Antibody Fv design against 50S ribosomal protein L22

Target, 50S ribosomal protein L22 from Bacteria candidate phyla: MESFAYQKYLRISSKKLVRLVSPLRGTSVEEALAAMQQLPSPHTNLVAKAIKSAYANLKVKKEEDISEKDAIIKSVIVEQSFRLKRLNPRARGRRDIIHRRFSHLKCVVTDEVSSNR

Starting Fv, numbered sequentially along each chain: VH: EVQLQESGPSLVKPSQTLSLTCSVTGDSITDGLWSWIRKFPGNKLEYMGYIFLVIITQYHPSLKSRISITRDTSKNQYYLQLNSVTTEDTATYYCASDNLEVWGAGTTVTVSS VL: DIVLTQSPATLSVTPGDSVSLSCRASQSVSFILHWYQQKSHESPRLLIKYISDRDSGIPSRFSGSGSGTDFTLSINSVETEDFGMYFCQQDYNFPYTFGGGTKLEIK

Computed backbone of the complex, before any changes:
Amino acid sequence: MESFAYQKYLRISSKKLVRLVSPLRGTSVEEALAAMQQLPSPHTNLVAKAIKSAYANLKVKKEEDISEKDAIIKSVIVEQSFRLKRLNPRARGRRDIIHRRFSHLKCVVTDEVSSNR
Amino acid sequence: EVQLQESGPSLVKPSQTLSLTCSVTGDSITDGLWSWIRKFPGNKLEYMGYIFLVIITQYHPSLKSRISITRDTSKNQYYLQLNSVTTEDTATYYCASDNLEVWGAGTTVTVSS
Amino acid sequence: DIVLTQSPATLSVTPGDSVSLSCRASQSVSFILHWYQQKSHESPRLLIKYISDRDSGIPSRFSGSGSGTDFTLSINSVETEDFGMYFCQQDYNFPYTFGGGTKLEIK
């Protein structure tokens, strides 16, 4: 059984976010949260929030309390989002284009145990 | 400037354990992701695994039963241990920093009787 | 495992030529694709990270492009020091993988 959380429009570059989350695949929620506490990055709270949300959703879907040790991060996917706030029709001498850097983070958590145990 | 240097035996007998050390200068290994990569004869590169904080390790699935990556932050070193080696483990072994931006010089290890 | 297929396997050029090296992934690696150079008897050297970002100290004649599954390393006006092996690498999904390489050699 698995569940997920999407965290959209995070004010962090996709490259910085990838560096934080890429080592977490295949770890337990417990290990991943502990790792986020040890890192000096100001963005670790964004990652921890996504993990906690996915884990909470798994508990709701299972209708039972599952240990953080038994919940495994199946995948973490970082998407770069580019959003134009406004694009005015082109008029003589006037154009308004707004570019913002955001990232999306999808965290998938599962209770399934690897056969390699 | 960050620098990595591999050390260890150049010759290992089959069925023995290969042990390599990566010594890191110019940066602390405490907060980073630290990798081992090997290059086989024929220019094939294989990402063997990493250690991220002492808590998290990841190993290539083909090596998972016999590989260990550990660290000693007081020496600013991290280690590769590969058990039960065969001639197929003959390769040049590299340690590499977070994001593979800095590589050691490499050490060639031959597995032979 | 994500397989990275590089083509051509060997590329023979004269200094001053401009070239493109291809890397194709067996499934999407998003933007998480990097390029390395390895000369004889040297360690791999990071050239381009995240498709198009040159690493510090990399000459502007090197550029990267692509998305998803198809990626290109371009070298404008090849210099004699550029001959060697070139590898693409993904760290989107574990196990992380390298391409088989392209050898750039003098014609």
């Amino acid at each position: 059984m698995e569940s997920f959380a999407y965290q959209k429009y995070l004010r962090i570059s996709s490259k910085k976010l990838v560096r934080l989350v890429s080592p977490l695949r295949g770890t337990s929620v417990e290990e991943a949260l502990a790792a986020m506490q040890q890192l000096p990055s100001p963005h670790t709270n964004l990652v921890a929030k996504a993990i906690k949300s996915a884990y909470a959703n798994l508990k709701v879907k299972k209708e039972e309390d599952i240990s953080e040790k038994d919940a495994i991060i199946k995948s973490v996917i970082v998407e770069q989002s580019f959003r134009l706030k406004r694009l005015n029709p082109r008029a003589r001498g006037r154009r308004d284009i707004i570019h913002r850097r955001f990232s999306h983070l999808k965290c998938v958590v599962t209770d399934e145990v690897s056969s390699n145990r | 400037e960050v620098q990595l240097q591999e050390s260890g035996p150049s010759l290992v007998k089959p069925s023995q354990t290969l042990s390599l050390t990566c010594s890191v200068t110019g940066d602390s290994i405490t907060d980073g992701l630290w990798s081992w990569i090997r290059k086989f004869p024929g220019n094939k590169l294989e990402y063997m695994g990493y250690i991220f904080l002492v808590i998290i390790t990841q190993y290539h699935p083909s090596l998972k039963s016999r590989i260990s990556i550990t660290r000693d932050t007081s020496k600013n070193q991290y280690y590769l241990q590969l058990n039960s080696v065969t001639t197929e483990d003959t390769a040049t072994y590299y340690c590499a920093s977070d994001n593979l931006e800095v590589w050691g010089a490499g050490t060639t290890v031959t597995v032979s009787s | 495992d994500i397989v990275l297929t590089q083509s051509p396997a060997t590329l023979s050029v004269t200094p001053g030529d401009s070239v493109s090296l291809s890397c194709r992934a067996s499934q999407s690696v998003s933007f998480i694709l990097h390029w390395y150079q390895q000369k004889s008897h040297e360690s791999p050297r990071l050239l381009i990270k995240y498709i198009s970002d040159r690493d510090s100290g990399i000459p502007s004649r090197f550029s990267g492009s692509g998305s998803g599954t198809d990626f290109t390393l371009s070298i404008n006006s090849v210099e004699t020091e550029d001959f060697g092996m070139y590898f693409c690498q993904q760290d989107y999904n574990f196990p992380y993988t390298f391409g088989g390489g392209t050898k750039l050699e003098i014609k």

All structures and changes in binding here are predictions, not measurements.

1. Q: With the starting Fv as the parent sequence, what do heavy Y50R and F52L do? A: They are predicted to impair binding severely and are dropped. Both original rings rest on target P23, with heavy Y50 also hydrogen-bonding to its backbone and heavy F52 reaching target L39. The candidate cannot be placed reliably on the target. Proline often favors aromatic neighbors, but neither change can be blamed separately.

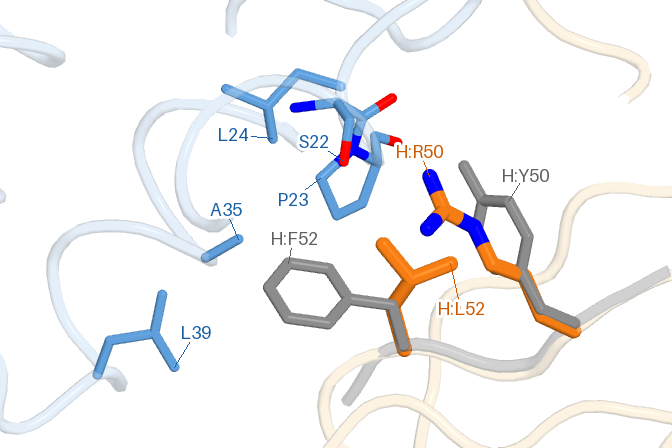
Heavy Y50R and F52L laid onto the parent pose near target P23 and L39, with old side chains gray, new ones orange and target residues blue. Here and below, any dashes link polar atoms that lie close in one sampled model; the text follows the consensus of the predictions, so the two can differ.

2. Q: How does heavy L33A fare? A: It scores far below the parent sequence, which stays. Leucine lies against target P23, whereas alanine yields no dependable binding mode. A methyl group is probably too short to cover the proline.

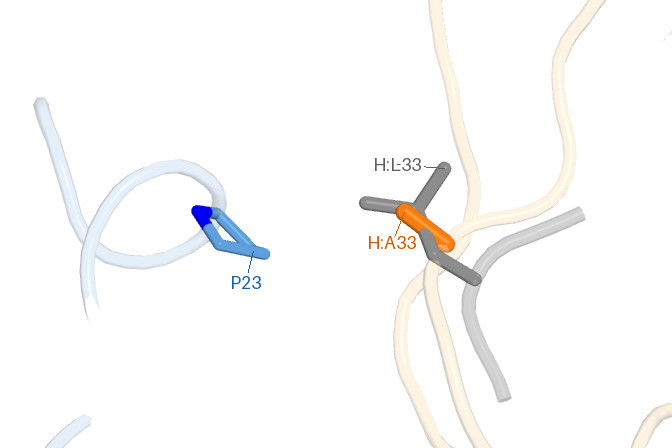
Heavy L33A beside target P23.

3. Q: What follows from heavy I56T? A: It is predicted to be strongly deleterious and is discarded. Isoleucine contacts target T27; with threonine, the pose becomes uncertain. Both are beta-branched, so size or hydrophobicity likely matters.

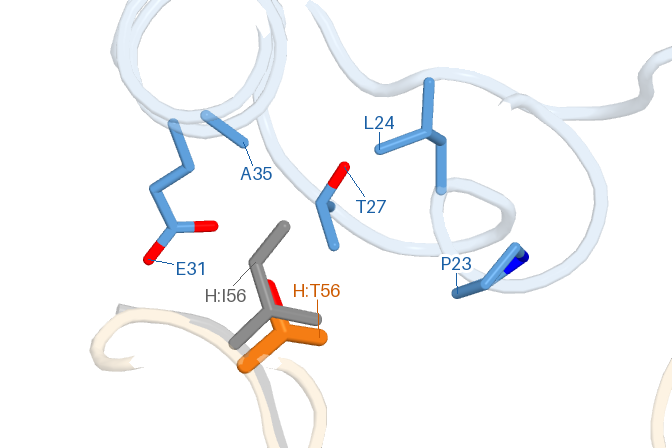
Heavy I56T near target T27, E31 and A35.

4. Q: What about heavy D31T with light Y92F? A: The candidate is predicted to bind better and becomes the parent sequence. Heavy position 31 shifts from target P40 to L39, while light 92 keeps its backbone hydrogen bond to target R25. Heavy F52 gains target L20 and L24, and heavy I55 gains target Q38, although heavy F52 and L53 leave target L39. Removing a charge beside nonpolar residues may help, but this pair does not isolate that effect.

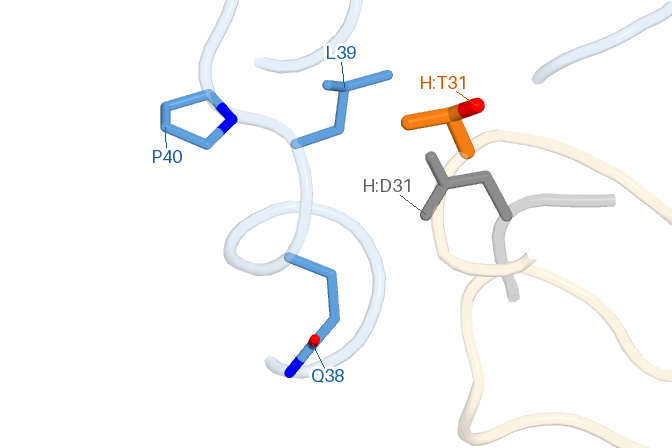
Heavy D31T beside target Q38, L39 and P40.

5. Q: How do heavy L53F and I55V affect the complex? A: They are predicted to destabilize it and are not kept. Phenylalanine adds target Q38 and L39 to leucine's contact with A35, but valine loses isoleucine's hold on target A34 and Q38. Heavy T31 also loses target L39, and heavy F52 loses target L20 and L24. The ring may displace its neighbors, the valine may be too short, or both.

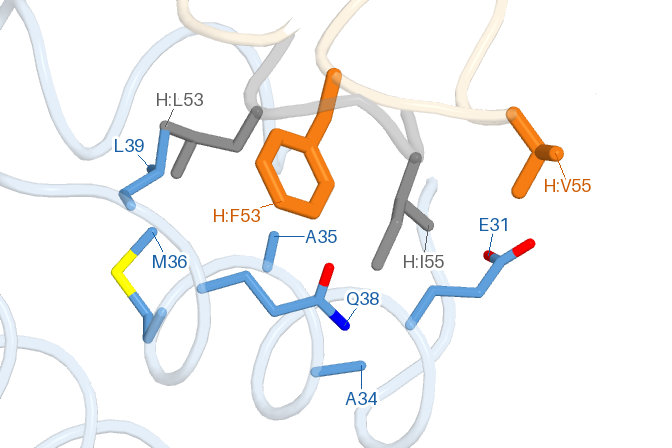
Heavy L53F and I55V near target A34, A35, Q38 and L39.

6. Q: Where does heavy V54L with light D91G rank? A: It scores above the parent sequence and replaces it. Before and after, heavy 54 only grazes target Q38, as light 91 does target S22. Heavy L53 regains target L39, suggesting an indirect effect, but the contacts do not reveal which change is responsible.

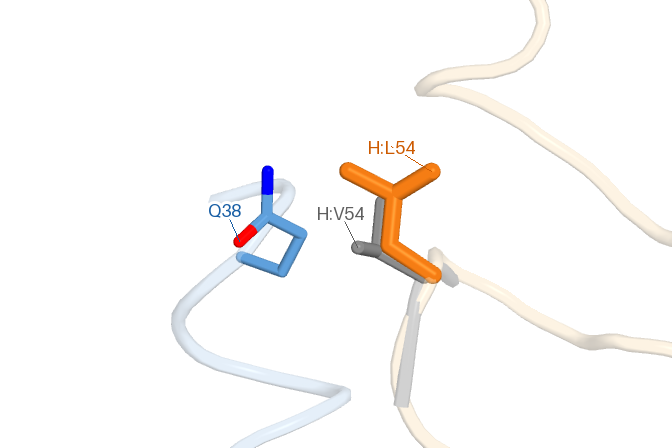
Heavy V54L beside target Q38.

7. Q: What happens with heavy L53V and light F31P? A: The candidate is predicted to bind far worse and is set aside. Valine retains target A35 and L39, but proline gives up the phenylalanine's contacts with target S14, V18 and Q80. Heavy F52 also loses target L20. The missing light-chain ring seems the likelier cause, though neither change is tested alone.

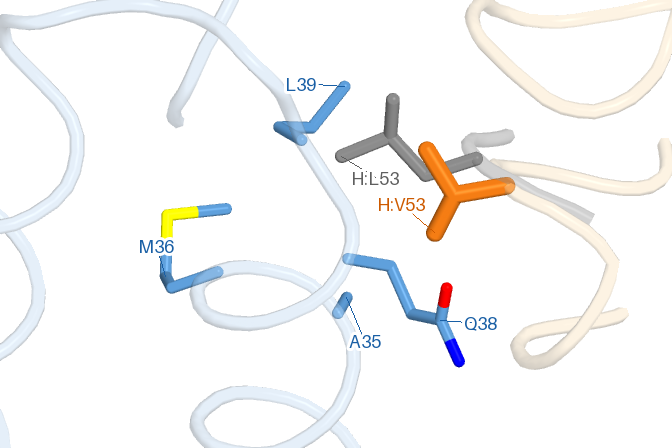
Heavy L53V near target A35 and L39.

8. Q: What do light I32L and N93S do? A: They are predicted to be neutral, so the parent sequence stands. Either isomer at light 32 meets target V18. Serine hydrogen-bonds to target R25, which asparagine only brushes, while light F31 loses target Q80. The new bond may do little more than replace one to water.

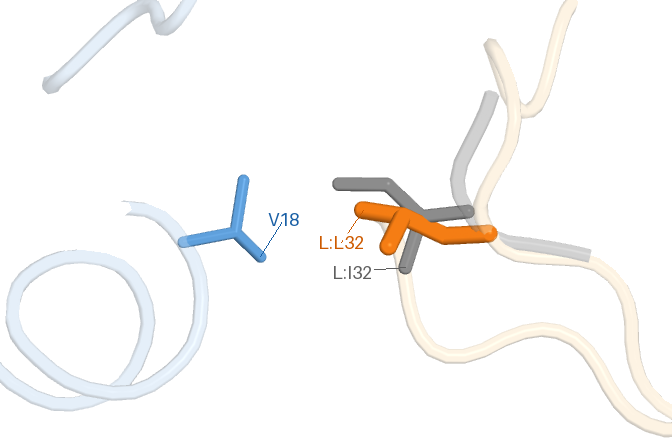
Light I32L beside target V18.

9. Q: What if light F92Y restores the tyrosine? A: The candidate scores about level with the parent sequence, and phenylalanine stays. The backbone hydrogen bond to target R25 fades to a marginal contact, apparently at little cost. This hints that heavy D31T drove the gain in candidate 4, although the background now differs.

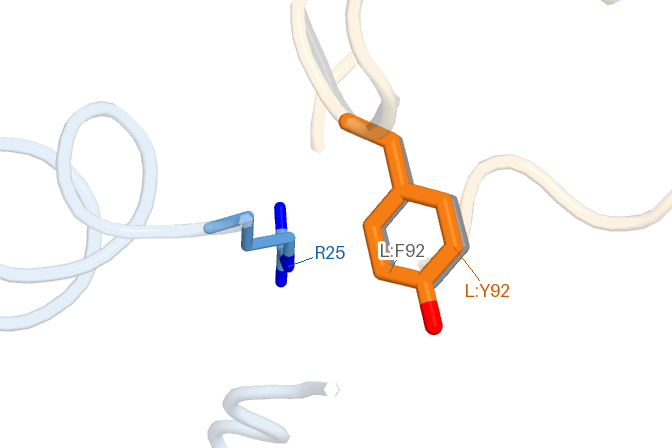
Light F92Y beside target R25.

10. Q: How does heavy I56Q compare? A: It is predicted to impair binding greatly and is dropped. Isoleucine sits against target T27 and A35, while glutamine leaves no trustworthy pose. Together with the threonine result, this suggests a need for nonpolar bulk that a longer polar chain cannot meet.

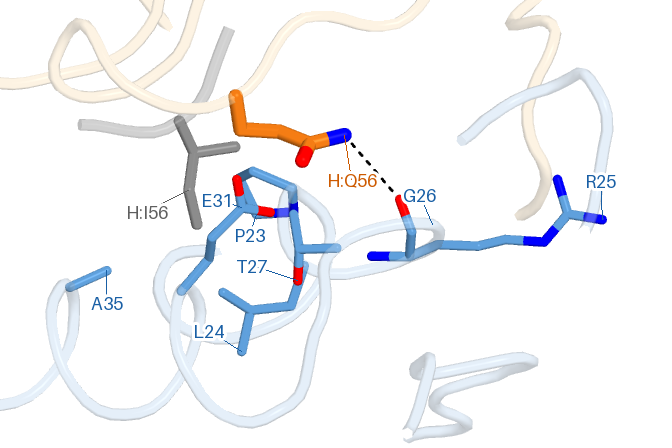
Heavy I56Q near target T27, E31 and A35.

11. Q: What is the effect of heavy Q58H? A: Predicted binding is essentially unchanged, and glutamine remains. Histidine preserves the hydrogen bond to the backbone of target R25 and adds contact with target R117, while heavy F52 loses target L24. Either polar side chain appears able to serve that backbone.

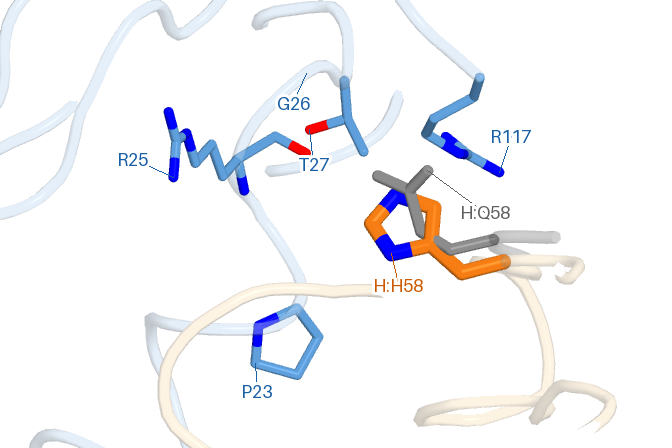
Heavy Q58H near target R25 and R117.

12. Q: What does heavy L33K do to the complex? A: It is predicted to destabilize it sharply, so leucine stays. Lysine scarcely meets target P23, which leucine covers. Light F31 also loses target Q80, and light F92 loses its backbone bond to target R25. Given the alanine result, this site seems to need both size and hydrophobicity.

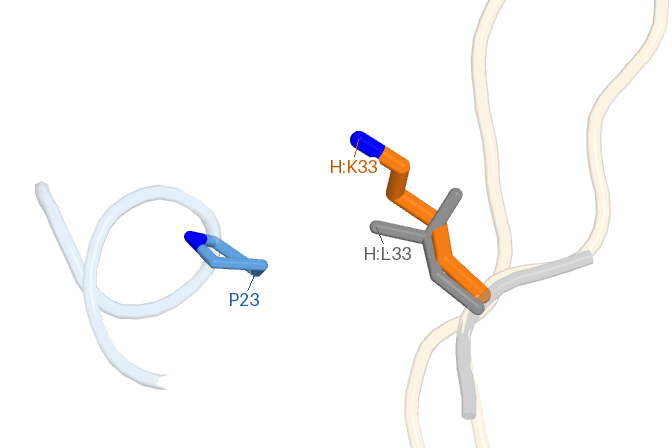
Heavy L33K beside target P23.

13. Q: How does heavy E101Y fare? A: It is predicted to be neutral and is not adopted. Glutamate forms a salt bridge with target R19, whereas tyrosine finds no lasting partner, and heavy F52 loses target M36. The bridge may be dispensable because heavy D98 can also pair with that arginine.

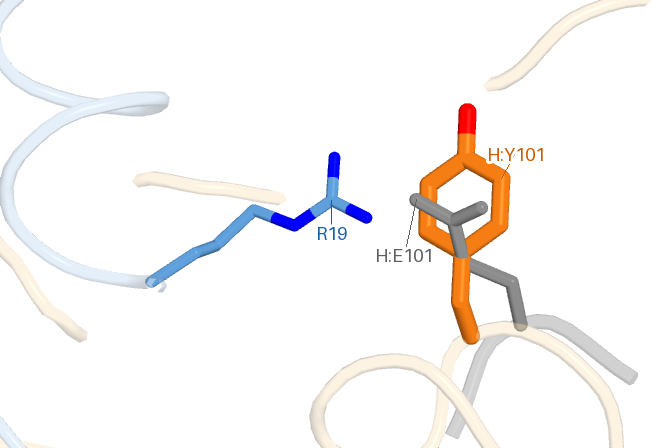
Heavy E101Y near target R19.

14. Q: What comes of heavy L53M? A: It is predicted to improve binding and joins the parent sequence. Methionine keeps leucine's contacts with target A35 and L39 and adds Q38. Heavy T30 gains a backbone hydrogen bond to target Q38, while light F92 loses its own to target R25. Phenylalanine reaches the same residues in candidate 5, so methionine's advantage may be flexibility that spares neighboring packing.

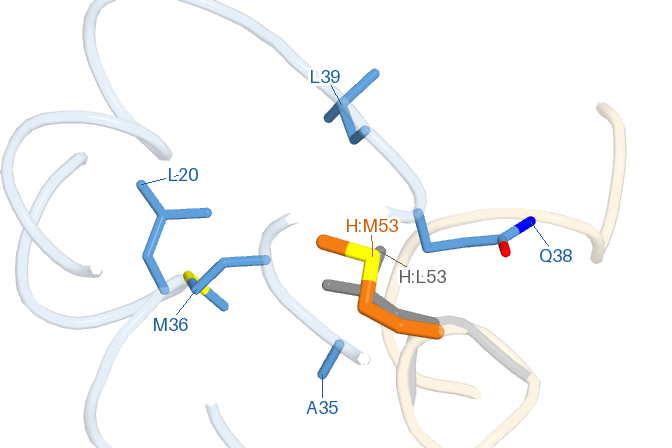
Heavy L53M near target A35, Q38 and L39.

15. Q: What about light G91S with N93S? A: The candidate is predicted to bind about as well as the parent sequence, which is retained. Like glycine, serine at light 91 only skims target S22. Light S93 again turns a faint contact with target R25 into a hydrogen bond without evident benefit.

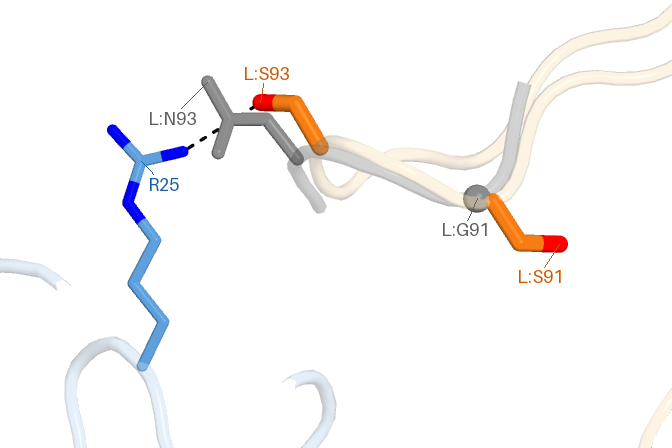
Light G91S and N93S with target R25.

The best design is candidate 14, which carries heavy D31T, L53M and V54L with light D91G and Y92F. It is predicted to bind far better than the starting Fv, with a confidently modelled interface.

Final sequence: VH: EVQLQESGPSLVKPSQTLSLTCSVTGDSITTGLWSWIRKFPGNKLEYMGYIFMLIITQYHPSLKSRISITRDTSKNQYYLQLNSVTTEDTATYYCASDNLEVWGAGTTVTVSS VL: DIVLTQSPATLSVTPGDSVSLSCRASQSVSFILHWYQQKSHESPRLLIKYISDRDSGIPSRFSGSGSGTDFTLSINSVETEDFGMYFCQQGFNFPYTFGGGTKLEIK

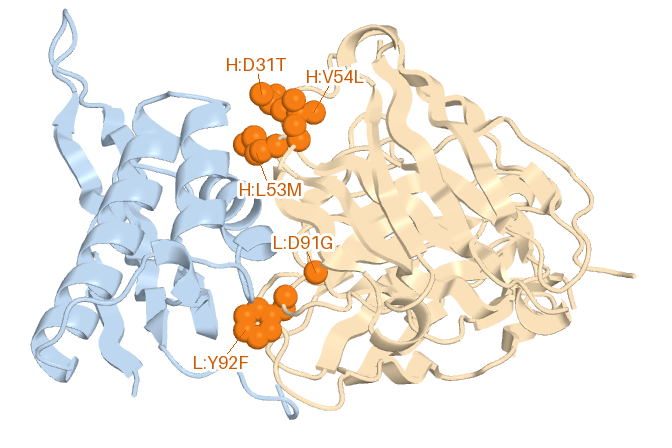
The final complex, with the target pale blue, the binder pale orange and side chains that differ from the start as orange spheres.

The predictions favor nonpolar heavy-chain cover around target P23: leucine at heavy 33 and, judging from a paired change, aromatic rings at heavy 50 and 52. Along target T27 to L39, they favor isoleucine at heavy 56, flexible methionine at heavy 53 and probably uncharged threonine at heavy 31, with heavy L54 and I55 completing the packing. Heavy 58 can supply its hydrogen bond to the backbone of target R25 with glutamine or histidine.

On the light chain, the predictions appear to favor a ring at 31 and accept isoleucine or leucine at 32, both positions facing target V18. Light D53 and heavy D98 pair with target K15 and R19, respectively, though neither acid is varied. Heavy 101 tolerates tyrosine, and an extra hydrogen bond from light 93 brings no predicted gain. The changes to avoid are small or charged residues at heavy 33, polar residues at heavy 56, and the pairs heavy Y50R with F52L, heavy L53F with I55V, and heavy L53V with light F31P.